User: I have a 70-residue minibinder against the AbiEi antitoxin C-terminal domain-containing protein from Actinomycetes.

Target: MTYRDELREIAMGNHGFVTTRQAVAAGVPSAELPKLAQHAGLESVSYGLYRFTDLPAEENDQAAEAVLRAGHGAYLYGESVLALHGGLADVNPDRVLVAVHRRVRRDLPSFMSIVQGSPDDVITVYDGIPSQDVAGALLASRNRIGDQRLRSAADRARAEGLLTAREFARLRERLTE

Starting design: SLRLIKIILEFIIKIKPDPQAQENAREFLEELEEDASPENQERAAAFLERNRHRLVHKYGPELAEFIREN

Predicted starting complex, target first:
Amino acid sequence: MTYRDELREIAMGNHGFVTTRQAVAAGVPSAELPKLAQHAGLESVSYGLYRFTDLPAEENDQAAEAVLRAGHGAYLYGESVLALHGGLADVNPDRVLVAVHRRVRRDLPSFMSIVQGSPDDVITVYDGIPSQDVAGALLASRNRIGDQRLRSAADRARAEGLLTAREFARLRERLTE
Amino acid sequence: SLRLIKIILEFIIKIKPDPQAQENAREFLEELEEDASPENQERAAAFLERNRHRLVHKYGPELAEFIREN
Repeated sequence: MTYRDELREIAMGNHGFVTTRQAVAAGVPSAELPKLAQHAGLESVSYGLYRFTDLPAEENDQAAEAVLRAGHGAYLYGESVLALHGGLADVNPDRVLVAVHRRVRRDLPSFMSIVQGSPDDVITVYDGIPSQDVAGALLASRNRIGDQRLRSAADRARAEGLLTAREFARLRERLTE
Repeated sequence: SLRLIKIILEFIIKIKPDPQAQENAREFLEELEEDASPENQERAAAFLERNRHRLVHKYGPELAEFIREN
């Protein structure tokens, strides 16, 4: 298997993207990425971030891009998590919200916004995208969406397997505070 | 099927793809072991479907072997 084949396999599980960090972790020399980006089929998106241009577009590619552009340790946050899951609470945020725990020093495109994450945020992975968990995203959106819509979204999330029974019970408890 | 759902949940618990996914898989498995209603099976299946891409793409050979062994 060639380095290109290994990187393409990573990108297939990552919305068409591969990072220098991912390549190195898979045993691919970091110098291979700029070399391959000189060829048709791999594009430099930002420093340390590349995309295979011949892979099919998927629904959540923009959310994936936002998290990857924000850097290692970044994750999808709040209403953008709800939007990822079929628009829980019927949200449609203007920008992709990405939480970080460190300052992002690079320029970022206008389709995304950075928020400072809490150390208490629970982070998981949805569709290959690092993400705040659904329970946390519902609580983070509470002031925006109001209690009635939040409760309906929590019920739908439980029915659709986005929340375990324990997560749902804890969320209901937090909603009475 | 219920058997296949349980096997795949056990796989997620074993490979530890991330702490939250592992914990959620454990909780869905516990729920099914207490009550295997169609509603609970549908919830667990929905959880697995959202993890399908990662399971098949990153762990496909390991998952196939695990299914054969169990």

How does the binder sit?

Model: Mainly on its second and third helices. On helix 2, Gln20 lies against the target's Val122 and Thr124, while Asn24, Glu27 and Phe28 gather around target Thr164. The binder's Glu27 and Glu30 form salt bridges with target Arg166, and its Glu31 with target Arg158. Helix 3 runs past the target's Glu160 and Leu162 toward Gly13. Every structure and outcome here is computed, not measured.

User: Explain what E27K+F28Q+R50K does to predicted binding.

Model: It is predicted to impair binding. Originally, Glu27 pairs with target Arg166, Phe28 rests on target Gly161 and Thr164, and Arg50 hydrogen-bonds to the backbone of target Glu160. The variant cannot be placed reliably. A lysine facing arginine and the loss of an aromatic ring are both plausible causes.

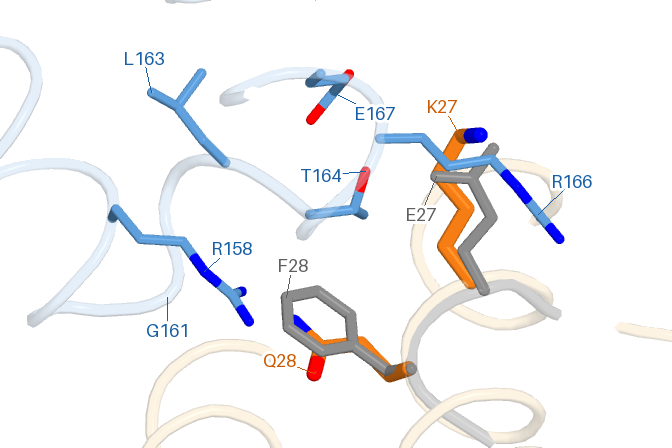
E27K and F28Q on the earlier pose near target Gly161, Thr164 and Arg166, with old side chains gray, new ones orange and target residues blue. Each close-up shows one of several predicted models, with close polar atoms joined by dashes; a bond that most other predictions lack is treated as absent in the text.

User: Does F28Y strengthen the binder's modelled hold?

Model: No, predicted binding gets much weaker. Phe28, on helix 2, sits against the target loop bearing Gly161 and Thr164, and with tyrosine no dependable pose emerges. The only addition is a hydroxyl, which suggests this spot lacks the room or a polar partner for it.

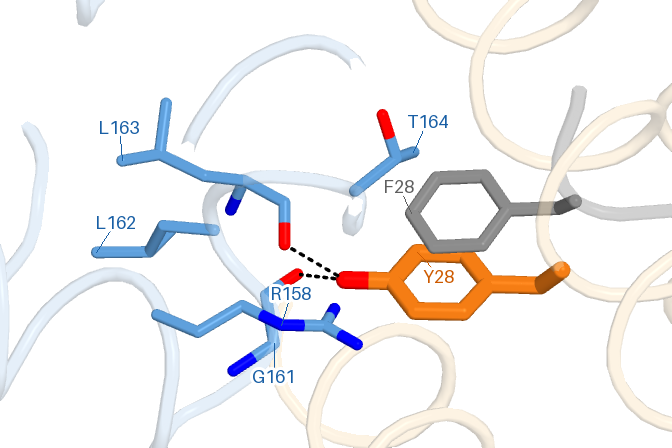
F28Y beside target Gly161, Leu162 and Thr164.

User: Would Q20H be expected to disrupt binding?

Model: No, it greatly enhances predicted binding and becomes the best design so far, the base for what follows. His20 keeps glutamine's contacts with target Val122 and Thr124 and its hydrogen bond to target Glu167, and also reaches target Asp133. A flat ring that can still hydrogen-bond probably fills this patch better than a flexible amide.

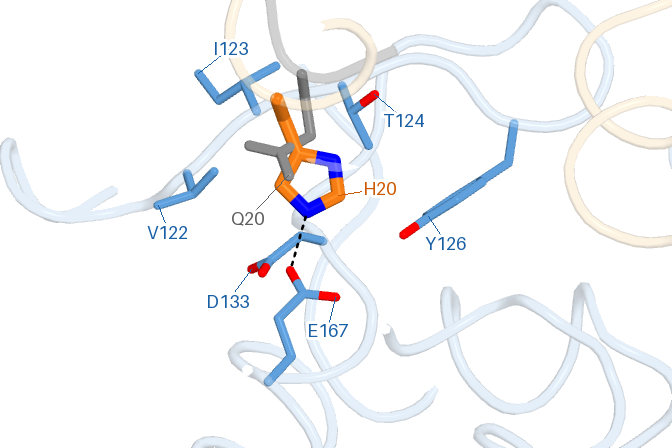
Q20H among target Val122, Thr124, Asp133 and Glu167.

User: Explain the effect of H20N+E31W+H57N.

Model: It severely impairs modelled binding. It removes the ring at position 20, the acid paired with target Arg158, and the helix 3 histidine touching target Gly13. The resulting placement is uncertain, and the three effects cannot be separated.

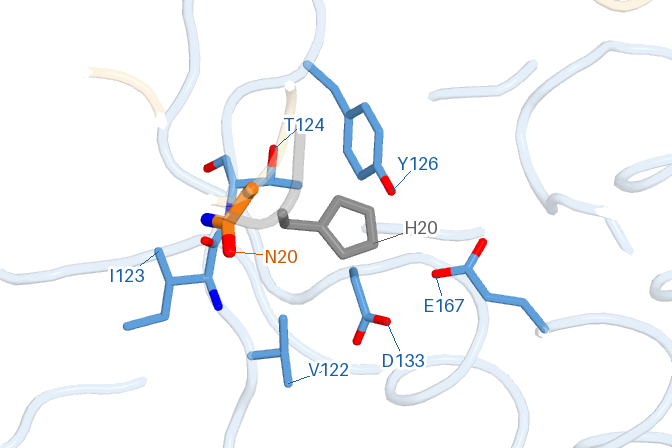
H20N on the earlier pose, with target Val122, Thr124, Asp133 and Glu167.

User: Does E27T+N40V tighten the predicted grip?

Model: No, binding is predicted to get much weaker, with no trustworthy pose. Glu27 hydrogen-bonds to target Thr164 and pairs with target Arg166, whereas Asn40, on helix 3, only grazes target Arg158. Short, neutral threonine cannot form that salt bridge, making it the likelier cause, though valine may contribute.

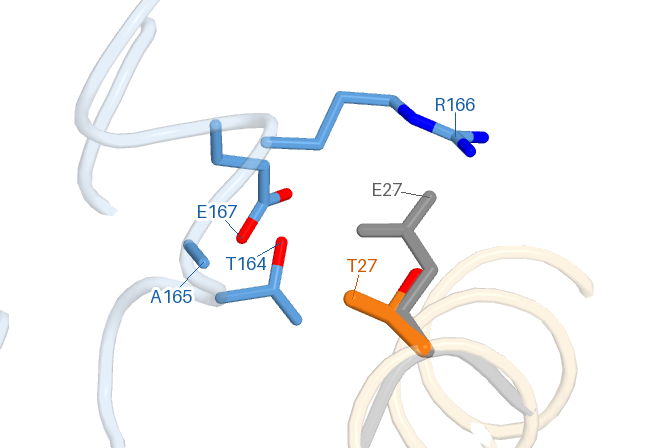
E27T on the earlier pose, near target Thr164 and Arg166.

User: Would E31Q+A46K disrupt the modelled interaction?

Model: Yes, predicted binding is badly disrupted. Gln31 gives up the salt bridge to target Arg158 and merely brushes target Ala165. On helix 3, Lys46 lies against target Glu160, as alanine does. The lost charge pair looks the more probable explanation.

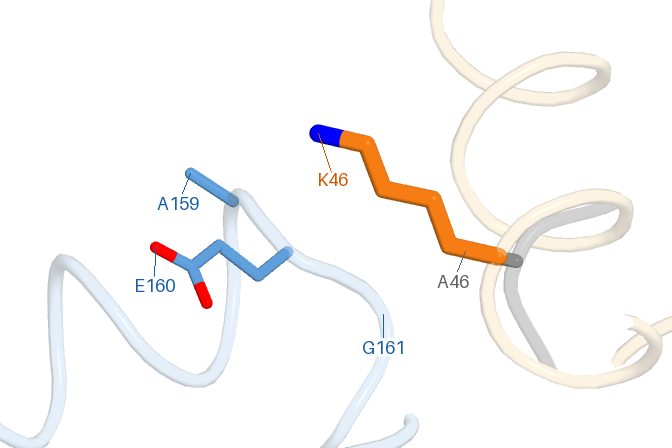
A46K beside target Ala159, Glu160 and Gly161.

User: Explain what F28L does.

Model: It sharply impairs computed binding. Leucine fails to keep phenylalanine's contacts with target Gly161 and Thr164. The binder shifts, and its Glu27 loses both the hydrogen bond to target Thr164 and the salt bridge to target Arg166. Hydrophobicity alone seems insufficient: the flat ring may seat helix 2 so that its neighbors line up.

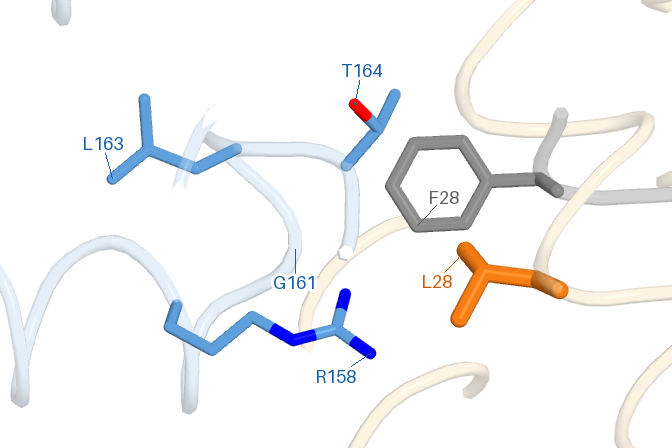
F28L near target Arg158, Gly161 and Thr164.

User: Does N24Y+E31W+R54Y strengthen predicted binding?

Model: No, it comes out much weaker in the prediction, and the binder sits differently. Position 24 moves from target Thr164 to Val125. Position 54, on helix 3, trades a backbone hydrogen bond with target Val125 for contact with Tyr126 and Asp127. The binder's Trp31 finds no lasting partner. The new aromatic contacts apparently cannot replace the polar ones lost.

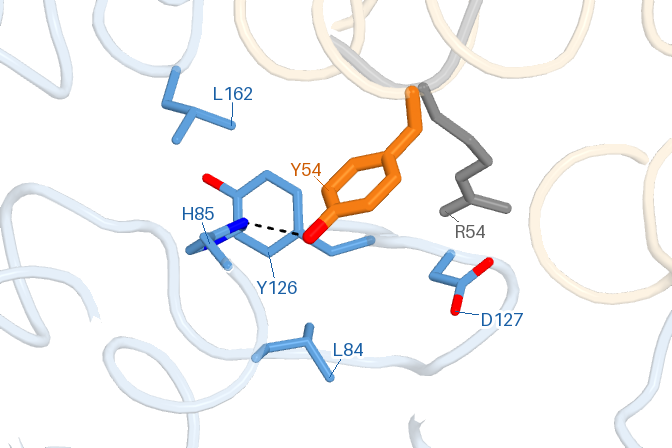
R54Y near target Tyr126 and Asp127, with the old binder laid onto the new pose.

User: Would E27Y+E30Y be expected to disturb binding?

Model: Yes, modelled binding is heavily disrupted. In the best design so far, Glu27 engages target Thr164 and Arg166, while Glu30 just skims that arginine. The variant adopts another pose, in which neither tyrosine holds the target. This side of helix 2 probably needs negative charge more than bulk.

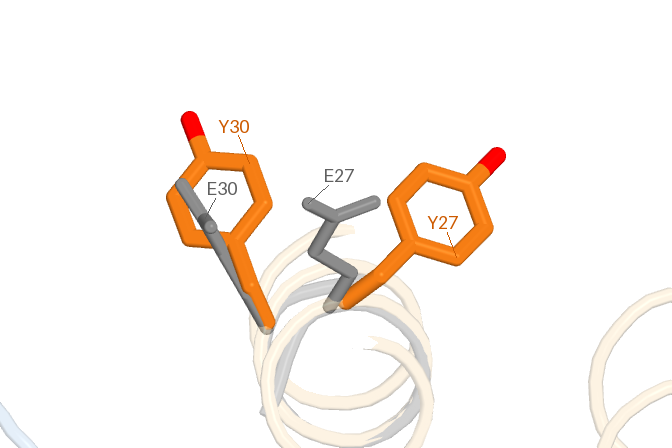
E27Y and E30Y, with the old binder laid onto the new pose and no target residue near enough to draw.

User: Explain how E31Y+A46N+H53L affects things.

Model: It greatly impairs predicted binding and leaves the pose unresolved. Tyr31 cannot form the salt bridge to target Arg158, Asn46 alters the contact with target Glu160, and Leu53, on helix 3, has no side-chain group for histidine's hydrogen bond to the backbone of target Gly13. Any of these could matter.

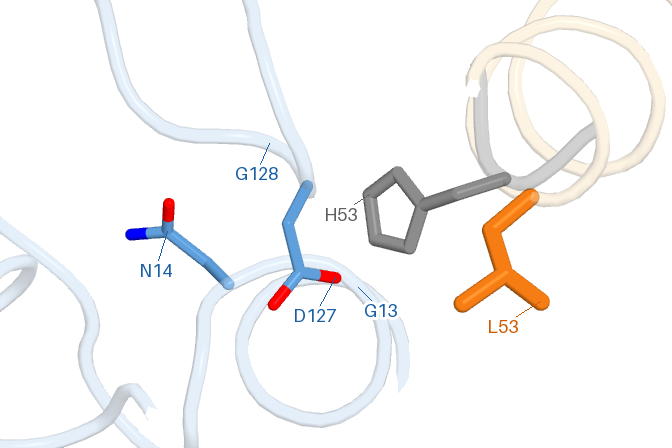
H53L on the earlier pose, near target Gly13, Asp127 and Gly128.

User: Does E31K strengthen the computed hold on the target?

Model: No, predicted binding gets much weaker, and no convincing pose remains. This substitution isolates position 31, putting a positive charge where glutamate pairs with target Arg158. Attraction likely turns to repulsion. The earlier neutral replacements, though made in combination, also fit a need for the acid.

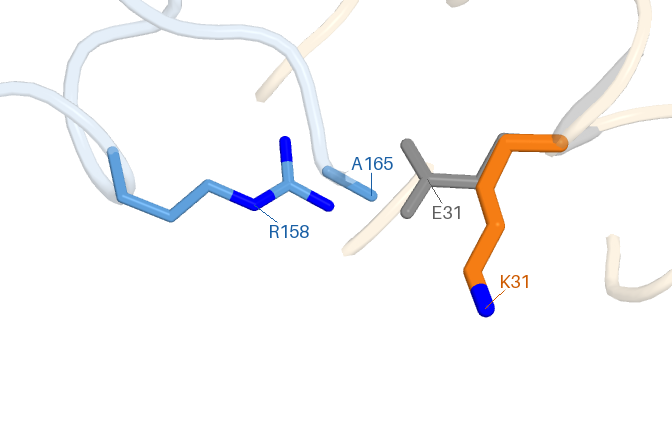
E31K on the earlier pose, with target Arg158 and Ala165.

User: Would N24Q+R50H disrupt predicted binding?

Model: No, it is predicted to enhance binding, and both substitutions join His20 in the best design so far. Gln24, one carbon longer than asparagine, still touches target Thr164 and adds hydrogen bonds to target Glu167 and the Leu162 backbone. His50 loses the salt bridge that arginine makes to target Glu160 in the preceding design, but keeps the backbone hydrogen bond there and the contact with target Leu162. The binder's Glu31 and Arg43 also gain hydrogen bonds to the target backbone, at Ala165 and Arg158 respectively. Glutamine's reach is a plausible reason, but neither substitution appears alone.

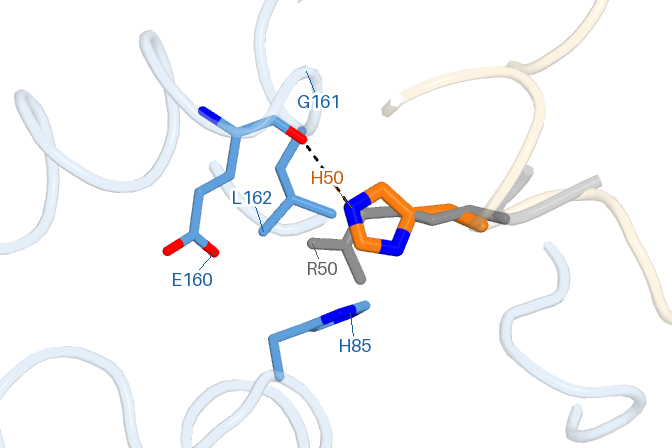
R50H among target His85, Glu160 and Leu162.

User: Explain what P17D+E23Q+A46K does.

Model: It enhances modelled binding, and all three carry forward. Lys46 adds a salt bridge to target Glu160, which alanine only touches. Loop position 17 stays off the target, and position 23, on helix 2, still only brushes target Arg166. The binder's Asp18 gains a hydrogen bond to the backbone of target Val125, while its Phe47, His53 and Arg54 lose some packing. The new charge pair may help, though the credit cannot be assigned. A46K also appears in the unfavorable E31Q+A46K, which points further toward E31Q as the problem there.

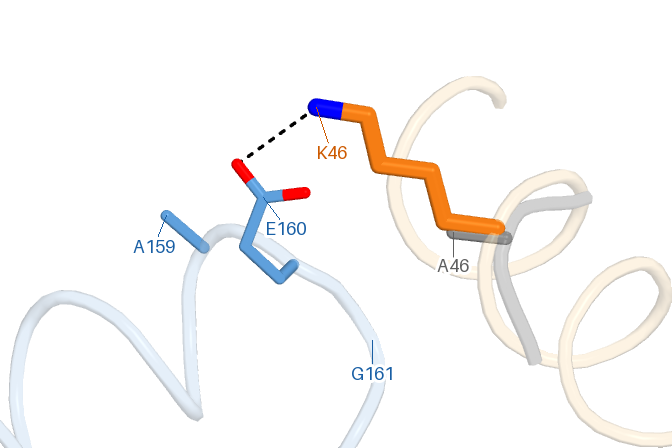
A46K with target Ala159, Glu160 and Gly161.

User: Does E31R+H53N improve the modelled grip?

Model: No, binding is expected to get much weaker, and the binder has no reliable placement. Glu31 now holds both Arg158 and the Ala165 backbone on the target, and an arginine there probably meets repulsion. The shorter Asn53 may also miss histidine's contacts with target Gly13, Asp127 and Gly128.

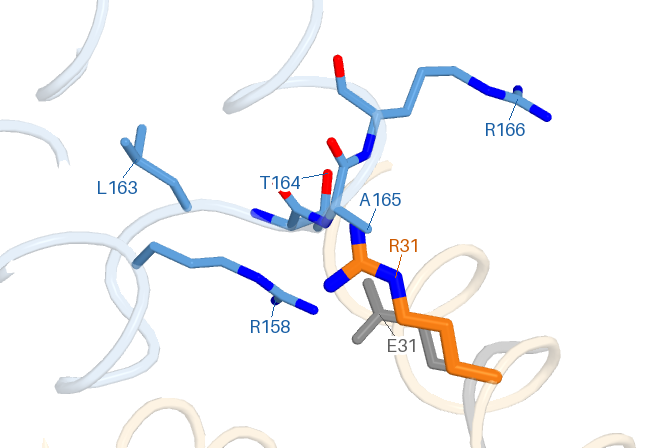
E31R on the earlier pose, near target Arg158, Ala165 and Arg166.

User: Would H50Q disrupt computed binding?

Model: No, predicted binding looks undisturbed, and the best design so far keeps His50. Glutamine makes the same hydrogen bond to the backbone of target Glu160 and the same contact with target Leu162. Binder Phe47 regains contact with target Gly161, while binder Arg43 loses its backbone hydrogen bond to target Arg158. Either side chain seems able to do this job.

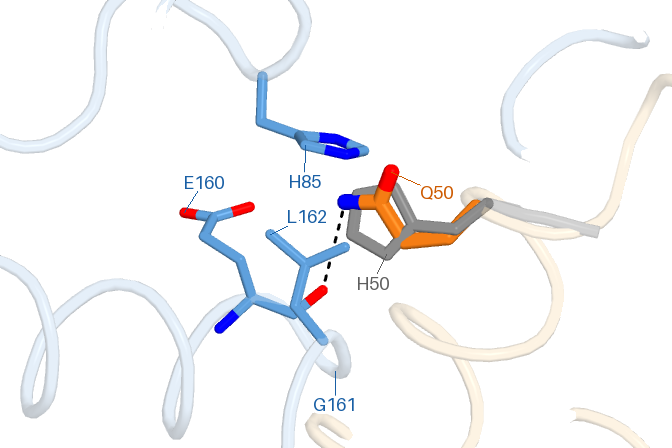
H50Q beside target His85, Glu160 and Leu162.

User: Explain the effect of D18L+H20F+H53F.

Model: It impairs predicted binding. Leu18, in the loop before helix 2, loses the hydrogen bonds to target Thr124 and Val125. Phe20 covers the same patch as histidine but cannot hydrogen-bond to target Glu167, and Phe53 touches target Gly13 without bonding to it. The binder's Glu27 also loses its salt bridge, and its Glu31 lets go of target Ala165. Together, these suggest that nonpolar contact is a poor replacement for the hydrogen bonds.

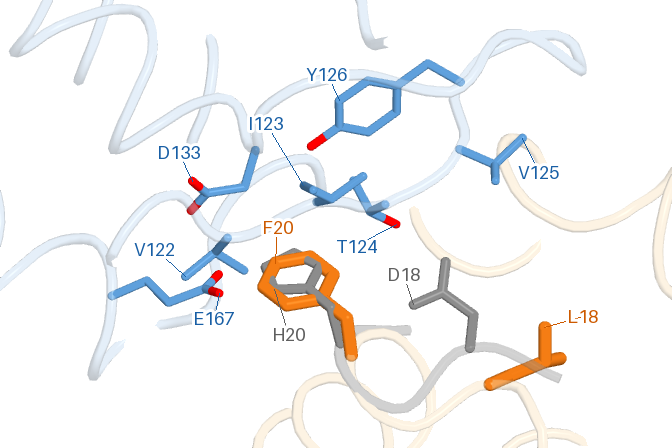
H20F and D18L near target Val122, Thr124, Val125, Asp133 and Glu167.

User: Does E10R+A36P strengthen the predicted hold?

Model: No, modelled binding stays roughly where it is, and neither substitution is kept. Position 10 is on helix 1 and position 36 in a loop. Neither has a persistent target contact before or after, which probably explains why a charge reversal and a proline are tolerated.

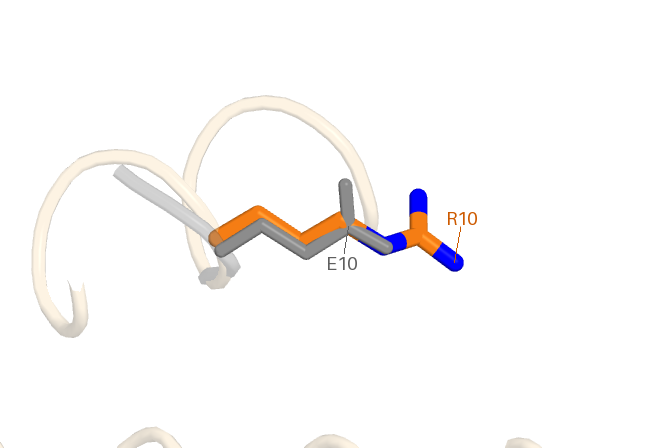
E10R, with no target residue close enough to draw.

User: Which design is best overall?

Model: The one carrying P17D+Q20H+E23Q+N24Q+A46K+R50H. It is predicted to bind far better than the start, with a confidently modelled interface.

Its sequence: SLRLIKIILEFIIKIKDDPHAQQQAREFLEELEEDASPENQERAAKFLEHNRHRLVHKYGPELAEFIREN

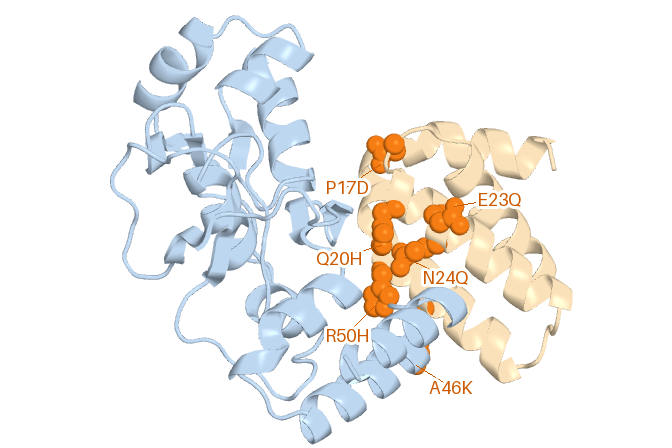
The whole final complex, with the target pale blue, the binder pale orange and side chains that differ from the start as orange spheres.

User: What does this target want from a binder?

Model: The predictions favor a helix 2 that presents acids to the target's arginines: Glu31 for Arg158, and Glu27, supported by Glu30, for Arg166. Between them they favor Phe28 against target Gly161 and Thr164, where both tyrosine and leucine fare much worse. At binder position 20 they favor histidine, which combines ring packing with a hydrogen bond to target Glu167. Positions 20, 28 and 31 have the clearest evidence, from single substitutions.

Combined variants suggest Gln24 for reaching target Leu162 and Glu167, Lys46 opposite target Glu160, and hydrogen-bonding side chains at binder positions 18 and 53. Position 50 accepts histidine or glutamine as a donor to the backbone of target Glu160.

The predictions argue against removing or reversing the charges at binder positions 27 and 31, altering the Phe28 ring, and trading hydrogen-bonding interface residues for hydrophobic bulk.